Interviewer: What surface of the target does the binder cover?

Designer: The target is CspD, a bacterial cold shock-like protein. The binder, an antibody Fv, covers a strand face with exposed aromatic rings, bordered by loops carrying charged residues. All structures and binding effects here are model predictions, and experiments could show something different.

Interviewer: The target sequence is: METGTVKWFNNAKGFGFICPAGGGEDIFAHYSTIQMDGYRTLKAGQKVNFSVHQGPKGNHASLIVPLEEGAKSKKSDPISS

The starting antibody is: VH: EVQLVESGGGLVQPGGSLRLSCAASGYISKYDIYNWVRQAPGKGLEWMGWIFIYNDMTIYADSVKGRFTFSLDTSKSTAYLQMNSLRAEDTAVYYCARENGENYYLYWGQGTLVTVSS VL: DIQMTQSPSSLSASVGDRVTITCKASQNIDNELAWYQQKPGKAPKALIYSASKRVSGVPYRFSGSGSGTDFTLTISSLQPEDFATYYCQQNNHALLTFGQGTKVEIK

Predicted complex (target, then binder):
């Protein structure tokens, strides 16, 4: 697992990007890969551990573990397409 | 800076099809999200869904799911709205509206009118 | 879906008046609300995002406040160019929704 900081995360759309601590390109983050109770979301500036998976459009996070006591939400998961 | 221009609107019969284009000029980032919003004459704004440039991920509002399809041609900086099985209640001005994922507001093109009538 | 209810549906006011428009969400949306201005025959234009942050270039007479379910757009001194319809919009949930609009007419 790598460490990084959330660049941005859009709650309504359920995705965002992570800046790896070691540098390199931003990593796509989808809510479905977030390991937390309740509504799965992240905040800009939040510290995370994550696994990287290579995809055709670039690297994406396959497991995201918040490192800080993040706020939990009672909202339902974002609607998938 | 970035300008959005919708086109392809016009008069179409019930049951017909129409494709709208949203051409973007200026800088386009991988974070950009195209929303489609319509406004029936004299009515409010109705969000129809969005498409994400990075991976073409889409969400559709229930009112248009199954009949309308969003797509992108990134080589032309253009988003498309394919409308099928059109009904009179689809008569509206259709806007494309873009956001980047870091900002939580939309900026809009000028819209294109679609009239569904016999 | 989150329902967004605006009040009033319309109003008439004089140049220089303080105008207040409210928007109520059917459930908590934190501060994830934007306000738009639409003039007749034109596309909407963003005024406020994150409940209270002014979009660049928007006159200071426009301000937003509120959080949770109750939000307010204020025009501190109405100008002739402020004749328009105003919409709130939540972006807290995947299905984005707009308020029904508030028409502001200048006497």
């Amino acid at each position: 697992m790598e460490t990084g900081t959330v660049k941005w995360f859009n709650n309504a759309k359920g995705f965002g990007f992570i800046c790896p601590a070691g540098g390199g390109e931003d990593i796509f983050a989808h809510y479905s890969t977030i390991q937390m109770d309740g509504y799965r979301t992240l905040k800009a500036g939040q510290k995370v551990n994550f696994s990287v998976h290579q995809g055709p459009k670039g690297n994406h996070a396959s497991l995201i573990v918040p490192l800080e006591e993040g706020a939990k939400s009672k909202k339902s998961d974002p609607i998938s397409s | 800076e970035v300008q959005l221009v919708e086109s392809g609107g016009g008069l179409v019969q019930p049951g017909g099809s129409l494709r709208l284009s949203c051409a973007a000029s200026g800088y386009i980032s991988k974070y950009d999200i195209y929303n489609w919003v319509r406004q029936a004459p004299g009515k409010g704004l109705e969000w129809m869904g969005w498409i994400f440039i990075y991976n073409d991920m889409t969400i559709y509002a229930d009112s248009v799911k199954g009949r309308f399809t969003f797509s992108l041609d990134t080589s032309k900086s253009t988003a498309y709205l394919q409308m099928n099985s059109l009904r009179a209640e689809d008569t509206a001005v259709y806007y494309c509206a873009r956001e980047n994922g870091e900002n939580y507001y939309l900026y809009w093109g000028q819209g294109t009118l679609v009239t569904v009538s016999s | 879906d989150i329902q967004m209810t605006q009040s009033p549906s319309s109003l008439s006011a004089s140049v220089g008046d303080r105008v207040t428009i409210t928007c109520k969400a059917s459930q908590n949306i934190d501060n994830e609300l934007a306000w738009y201005q639409q003039k007749p025959g034109k596309a909407p234009k963003a005024l406020i995002y994150s409940a209270s942050k002014r979009v660049s270039g928007v006159p200071y007479r426009f301000s937003g406040s509120g959080s949770g379910t109750d939000f307010t757009l204020t025009i501190s001194s109405l100008q002739p160019e402020d004749f328009a319809t105003y919409y709130c919009q939540q972006n807290n949930h995947a299905l984005l929704t707009f308020g029904q609009g508030t028409k502001v007419e200048i006497k």

How do they meet?

Designer: Numbering runs sequentially along each chain. HC and LC mark the antibody's heavy and light chains, and residues without a chain label belong to the target. The heavy chain loops cover W8, F15, F17 and F28 and reach K7, K13 and D26, while the light chain touches the loop around A12.

Interviewer: Does HC M57R + HC E99Y + HC G101S make the antibody bind better?

Designer: No, it is predicted to bind far worse. Originally, HC M57 rests on F15 and H30, HC E99 forms a salt bridge with K13, and HC G101 grazes W8 and N10. The variant has no reliable docking arrangement. Removing K13's charge partner could contribute, but the mutations cannot be judged separately.

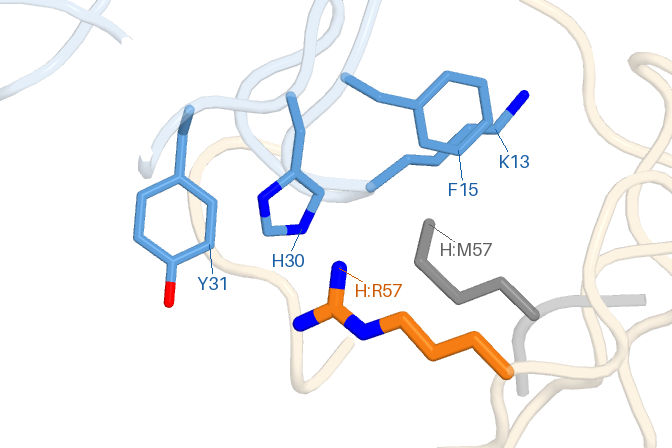
HC M57R beside target K13, F15, H30 and Y31, with the old side chain gray, the new one orange and target residues blue. Dashes in these pictures mark polar contacts in a single prediction; the text counts only contacts that most of the models share.

Interviewer: Where does HC Y54F + HC E102A land relative to the starting design?

Designer: Above it in the predictions, so it becomes the current lead. In CDR-H2, HC F54 keeps the tyrosine's contacts with F17 and F28 and adds G58 and H60. In CDR-H3, HC A102 lies against W8, as the glutamate did. Both mutations remove polar groups beside aromatic rings, which may ease burial.

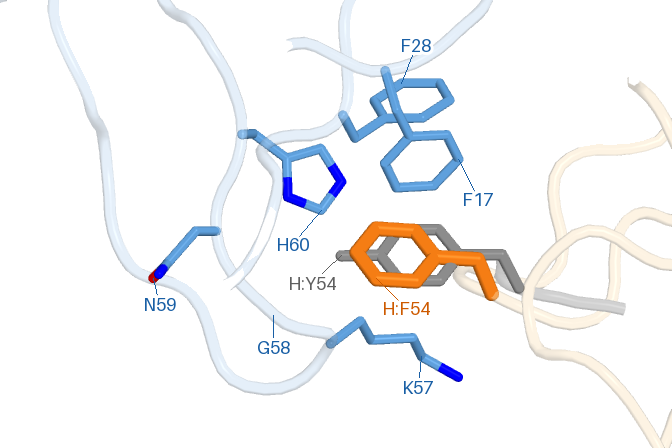
HC Y54F with target F17, F28, K57, G58, N59 and H60.

Interviewer: Is HC Y31K + HC A102V worse at binding than the current lead?

Designer: Yes, far worse, as modelled. HC Y31, in CDR-H1, hydrogen-bonds to K7 and D26 and lies against W8 and F17. Lysine pairs with D26 but loses W8 and brings positive charge near K7. The antibody shifts, and HC K30 loses its own salt bridge to D26. HC V102 still touches W8, so I suspect the lysine more.

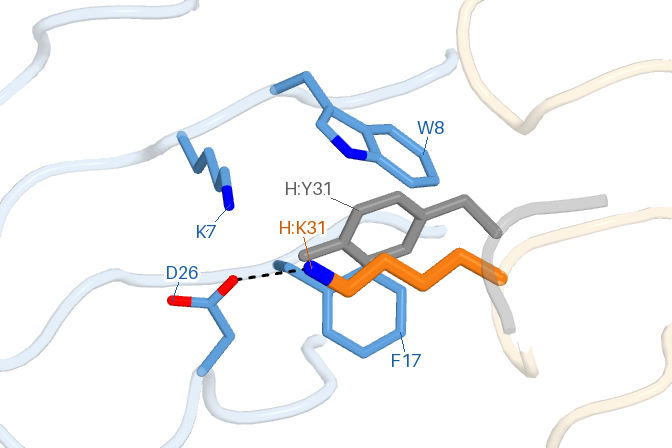
HC Y31K with target K7, W8, F17 and D26.

Interviewer: Does HC D56Q + LC N91V improve binding?

Designer: No, predicted binding drops. HC D56 forms a salt bridge with K57, which neutral glutamine only brushes. LC position 91 is marginal to A12 either way. The antibody also shifts, losing contacts that include the backbone hydrogen bond between LC A94 and A12. The missing charge pair is a plausible cause.

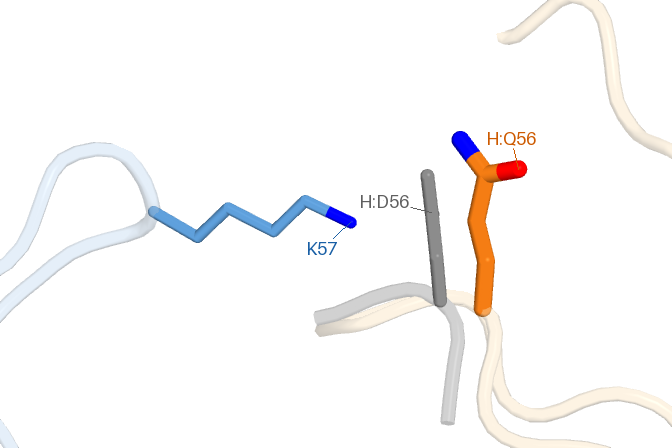
HC D56Q with target K57.

Interviewer: Where does HC F52W + LC L96Y land?

Designer: Far below the current lead in predicted binding. HC F52 sits against F15, F17 and F28, while LC L96 just reaches K13. With both enlarged, no dependable complex emerges. Crowding is possible, but there are no new contacts to check.

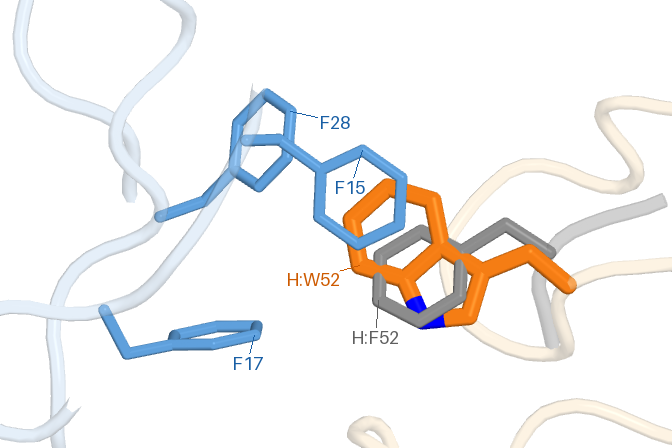
HC F52W with target F15, F17 and F28.

Interviewer: Is HC Y31F + HC I33L + HC G101D worse than the current lead?

Designer: Yes, it is expected to bind far worse. The mutations remove HC Y31's hydrogen-bonding hydroxyl, reshape HC I33 against K13 and F15, and add a charged side chain where HC G101's backbone bonds to N10. The variant's placement is too uncertain to show which matters.

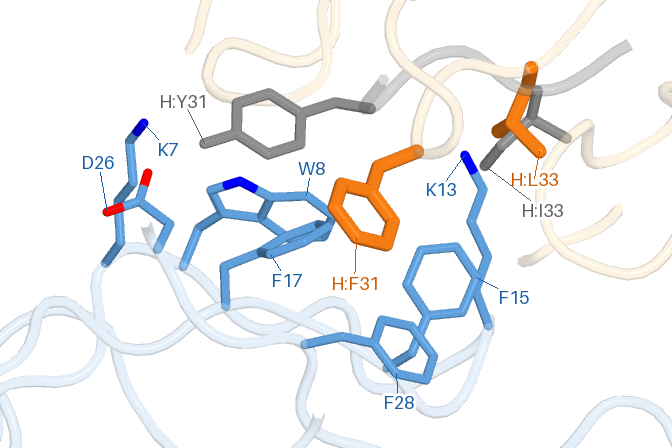
HC Y31F + HC I33L with target K7, W8, K13, F15, F17, D26 and F28.

Interviewer: Does HC E99S + LC L96A strengthen binding?

Designer: No, modelled binding is far weaker. Serine cannot replace HC E99's salt bridge to K13, and alanine gives up LC L96's light touch on that lysine. HC G101 also loses N10, HC A102 loses W8, and HC K30 loses its bridge to D26. I infer that pairing with K13 helps seat CDR-H3.

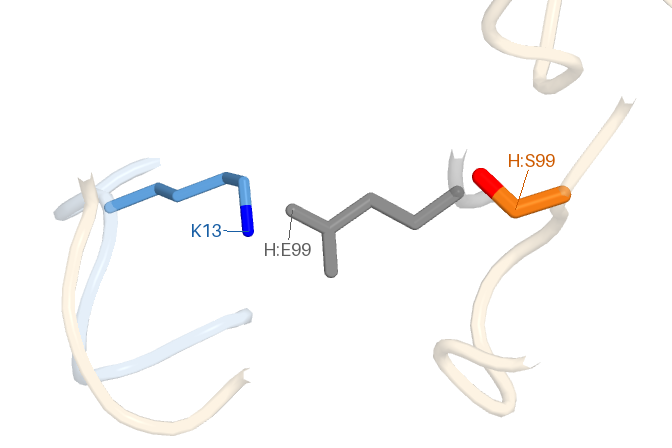
HC E99S with target K13.

Interviewer: Where does HC Y31F + LC L95D fall against the current lead?

Designer: Below it, by prediction. Phenylalanine keeps the packing on K7, W8 and F17 but cannot hydrogen-bond to K7 or D26. LC position 95 has no lasting contact before or after, which points toward the missing hydroxyl without proving it.

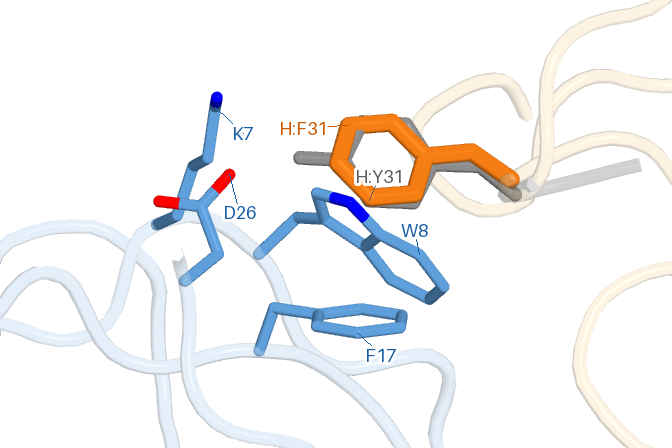
HC Y31F with target K7, W8, F17 and D26.

Interviewer: Is HC I33Y + HC F52W a weaker binder?

Designer: Yes, far weaker in the predictions. HC I33 and HC F52 both rest on F15, and enlarging them leaves no credible bound arrangement. Both variants containing HC W52 behave this way, suggesting limited room, though neither tests it alone.

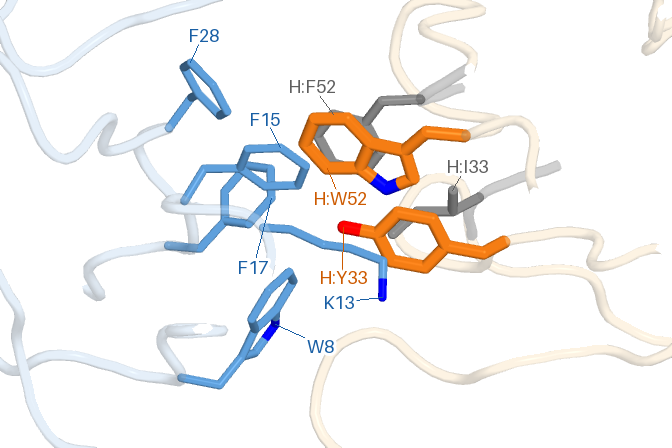
HC F52W + HC I33Y with target W8, K13, F15, F17 and F28.

Interviewer: Does HC Y31Q + LC N91R + LC N92L help binding?

Designer: No, predicted binding stays about the same, and the current lead stands. Glutamine keeps the hydrogen bonds to K7 and D26, adds one to W8 and touches F17, so polar bonding may matter more here than a ring. Both LC asparagines only skimmed A12. Leucine does likewise, while arginine approaches the like-charged K13. As the antibody shifts, HC N103 gains N10 and K13, perhaps offsetting contacts lost elsewhere.

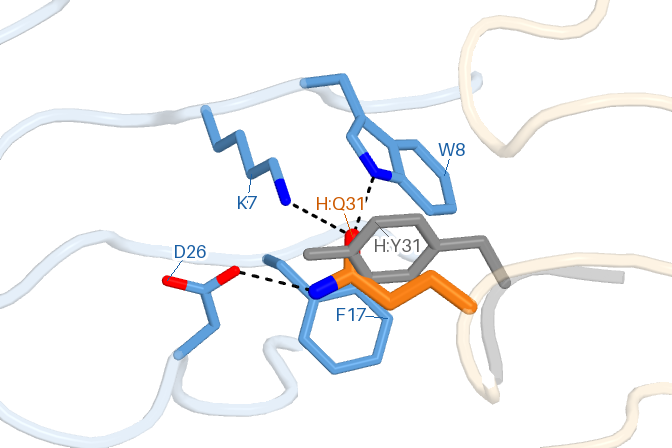
HC Y31Q with target K7, W8, F17 and D26.

Interviewer: Where does HC F54Y + HC Y104S land?

Designer: On par in computed binding, so neither mutation is kept. Restoring tyrosine at HC 54 retains F17 and F28 but gives up G58 and H60. HC position 104 only grazes N10 with either residue, and LC A94 loses its backbone bond to A12. The mutations may matter little here, or offset each other.

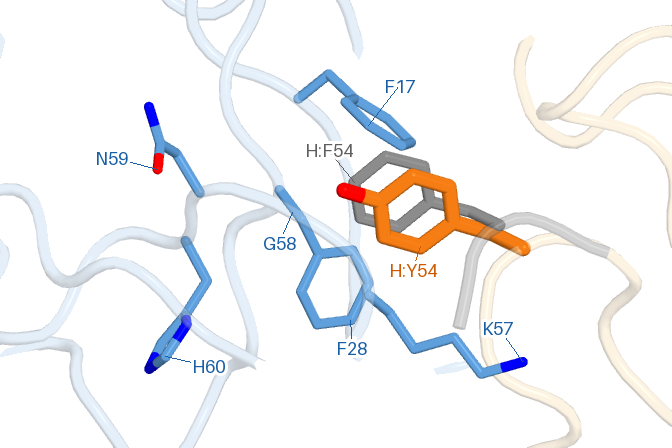
HC F54Y with target F17, F28, K57, G58, N59 and H60.

Interviewer: Is HC Y31T + HC F54Y worse than the current lead?

Designer: Yes, predicted binding is far worse. Threonine keeps only F17, apparently too short to bridge K7 and D26. HC Y54 trades G58 and H60 for a hydrogen bond to N59's backbone. The antibody shifts, breaking the salt bridges to D26 and K57. Since the previous variant tolerates HC Y54, threonine is the likelier cause.

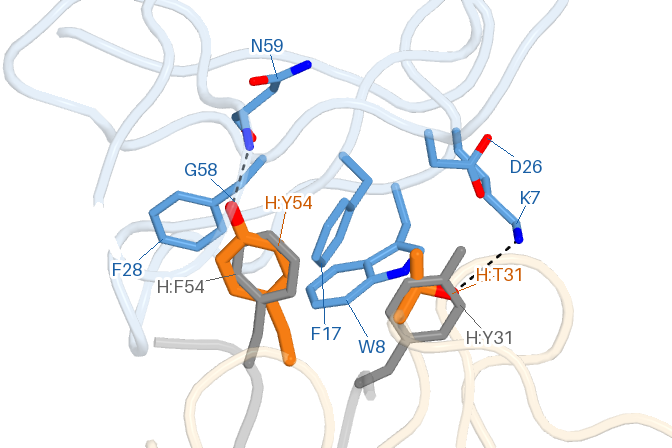
HC F54Y + HC Y31T with target K7, W8, F17, D26, F28, G58 and N59.

Interviewer: Does HC F52E + HC I59V + HC G101F bind better?

Designer: No, far worse, according to the model. Glutamate keeps F15 but loses F17 and F28, and a charge probably suits that aromatic patch poorly. HC F101 touches W8 in place of glycine's backbone bond to N10. HC position 59 makes no persistent contact either way. CDR-H2 rearranges its contacts with K57 and F28, evidently without compensating.

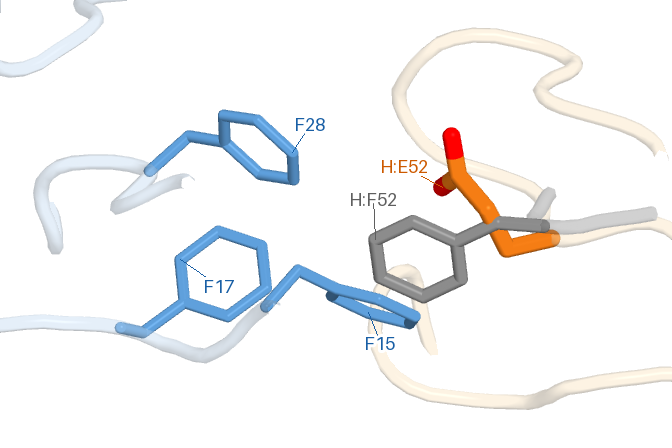
HC F52E with target F15, F17 and F28.

Interviewer: Where does HC Y105R + LC N92D + LC H93S land?

Designer: Above the current lead in predicted binding, so it takes over. In CDR-L3, LC N92 only skimmed A12, whereas aspartate forms a salt bridge with K75, near the target's C-terminal end. LC position 93 still just brushes A12, and HC position 105 has no stable contact with either residue. The charge pair is the visible gain, but its contribution is not isolated.

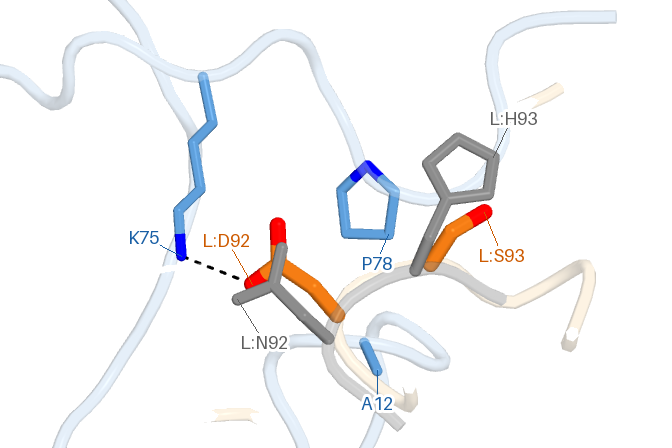
LC N92D + LC H93S with target A12, K75 and P78.

Interviewer: Is HC D32Y + HC Y104S worse than the current lead?

Designer: No, it is predicted to be better and becomes the current lead. HC Y104 rested against N10, and the smaller serine hydrogen-bonds to it. HC position 32 has no sustained target contact before or after. Meanwhile, HC M57 leaves H30, and LC D92's salt bridge to K75 disappears. HC Y104S also appeared in a variant that only tied, so the contacts do not fully explain this gain.

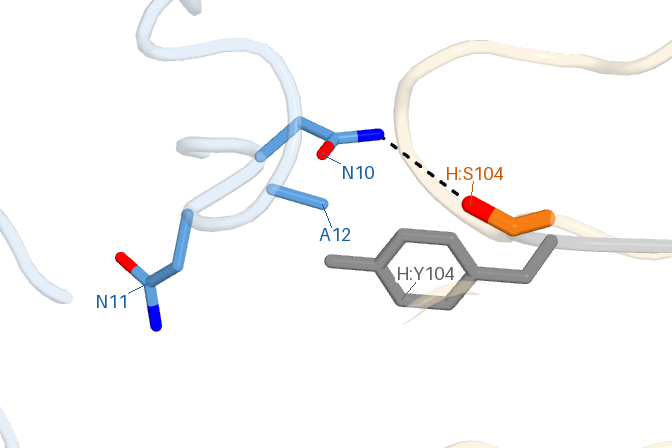
HC Y104S with target N10, N11 and A12.

Interviewer: Which design comes out best overall?

Designer: That last variant, with predicted binding far better than the start and a confidently modelled interface. It carries HC D32Y + HC Y54F + HC E102A + HC Y104S + HC Y105R + LC N92D + LC H93S.

Its sequence is: VH: EVQLVESGGGLVQPGGSLRLSCAASGYISKYYIYNWVRQAPGKGLEWMGWIFIFNDMTIYADSVKGRFTFSLDTSKSTAYLQMNSLRAEDTAVYYCARENGANSRLYWGQGTLVTVSS VL: DIQMTQSPSSLSASVGDRVTITCKASQNIDNELAWYQQKPGKAPKALIYSASKRVSGVPYRFSGSGSGTDFTLTISSLQPEDFATYYCQQNDSALLTFGQGTKVEIK

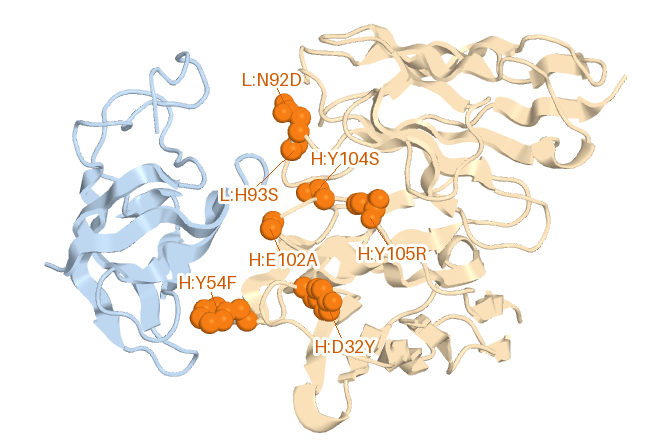
The final complex, with the target pale blue, the antibody pale orange and side chains that differ from the start as orange spheres.

Interviewer: What does this target want from a binder?

Designer: The predictions favor close nonpolar packing over F15, F17 and F28, supplied by HC I33, W50, F52, F54 and M57, with HC A102 against W8. Around that core, they favor matched charges: HC E99 for K13, HC D56 for K57 and HC K30 for D26. HC position 31 appears to need a side chain that hydrogen-bonds to both K7 and D26, as tyrosine and glutamine do. HC G101's backbone and HC S104 bond to N10, and LC A94's backbone holds A12.

With the caveat that every variant combines mutations, the predictions argue against extra bulk at HC 33 and 52, charge at HC 52, replacing HC G101, a lysine beside K7, and removing the acidic partners of K13 and K57.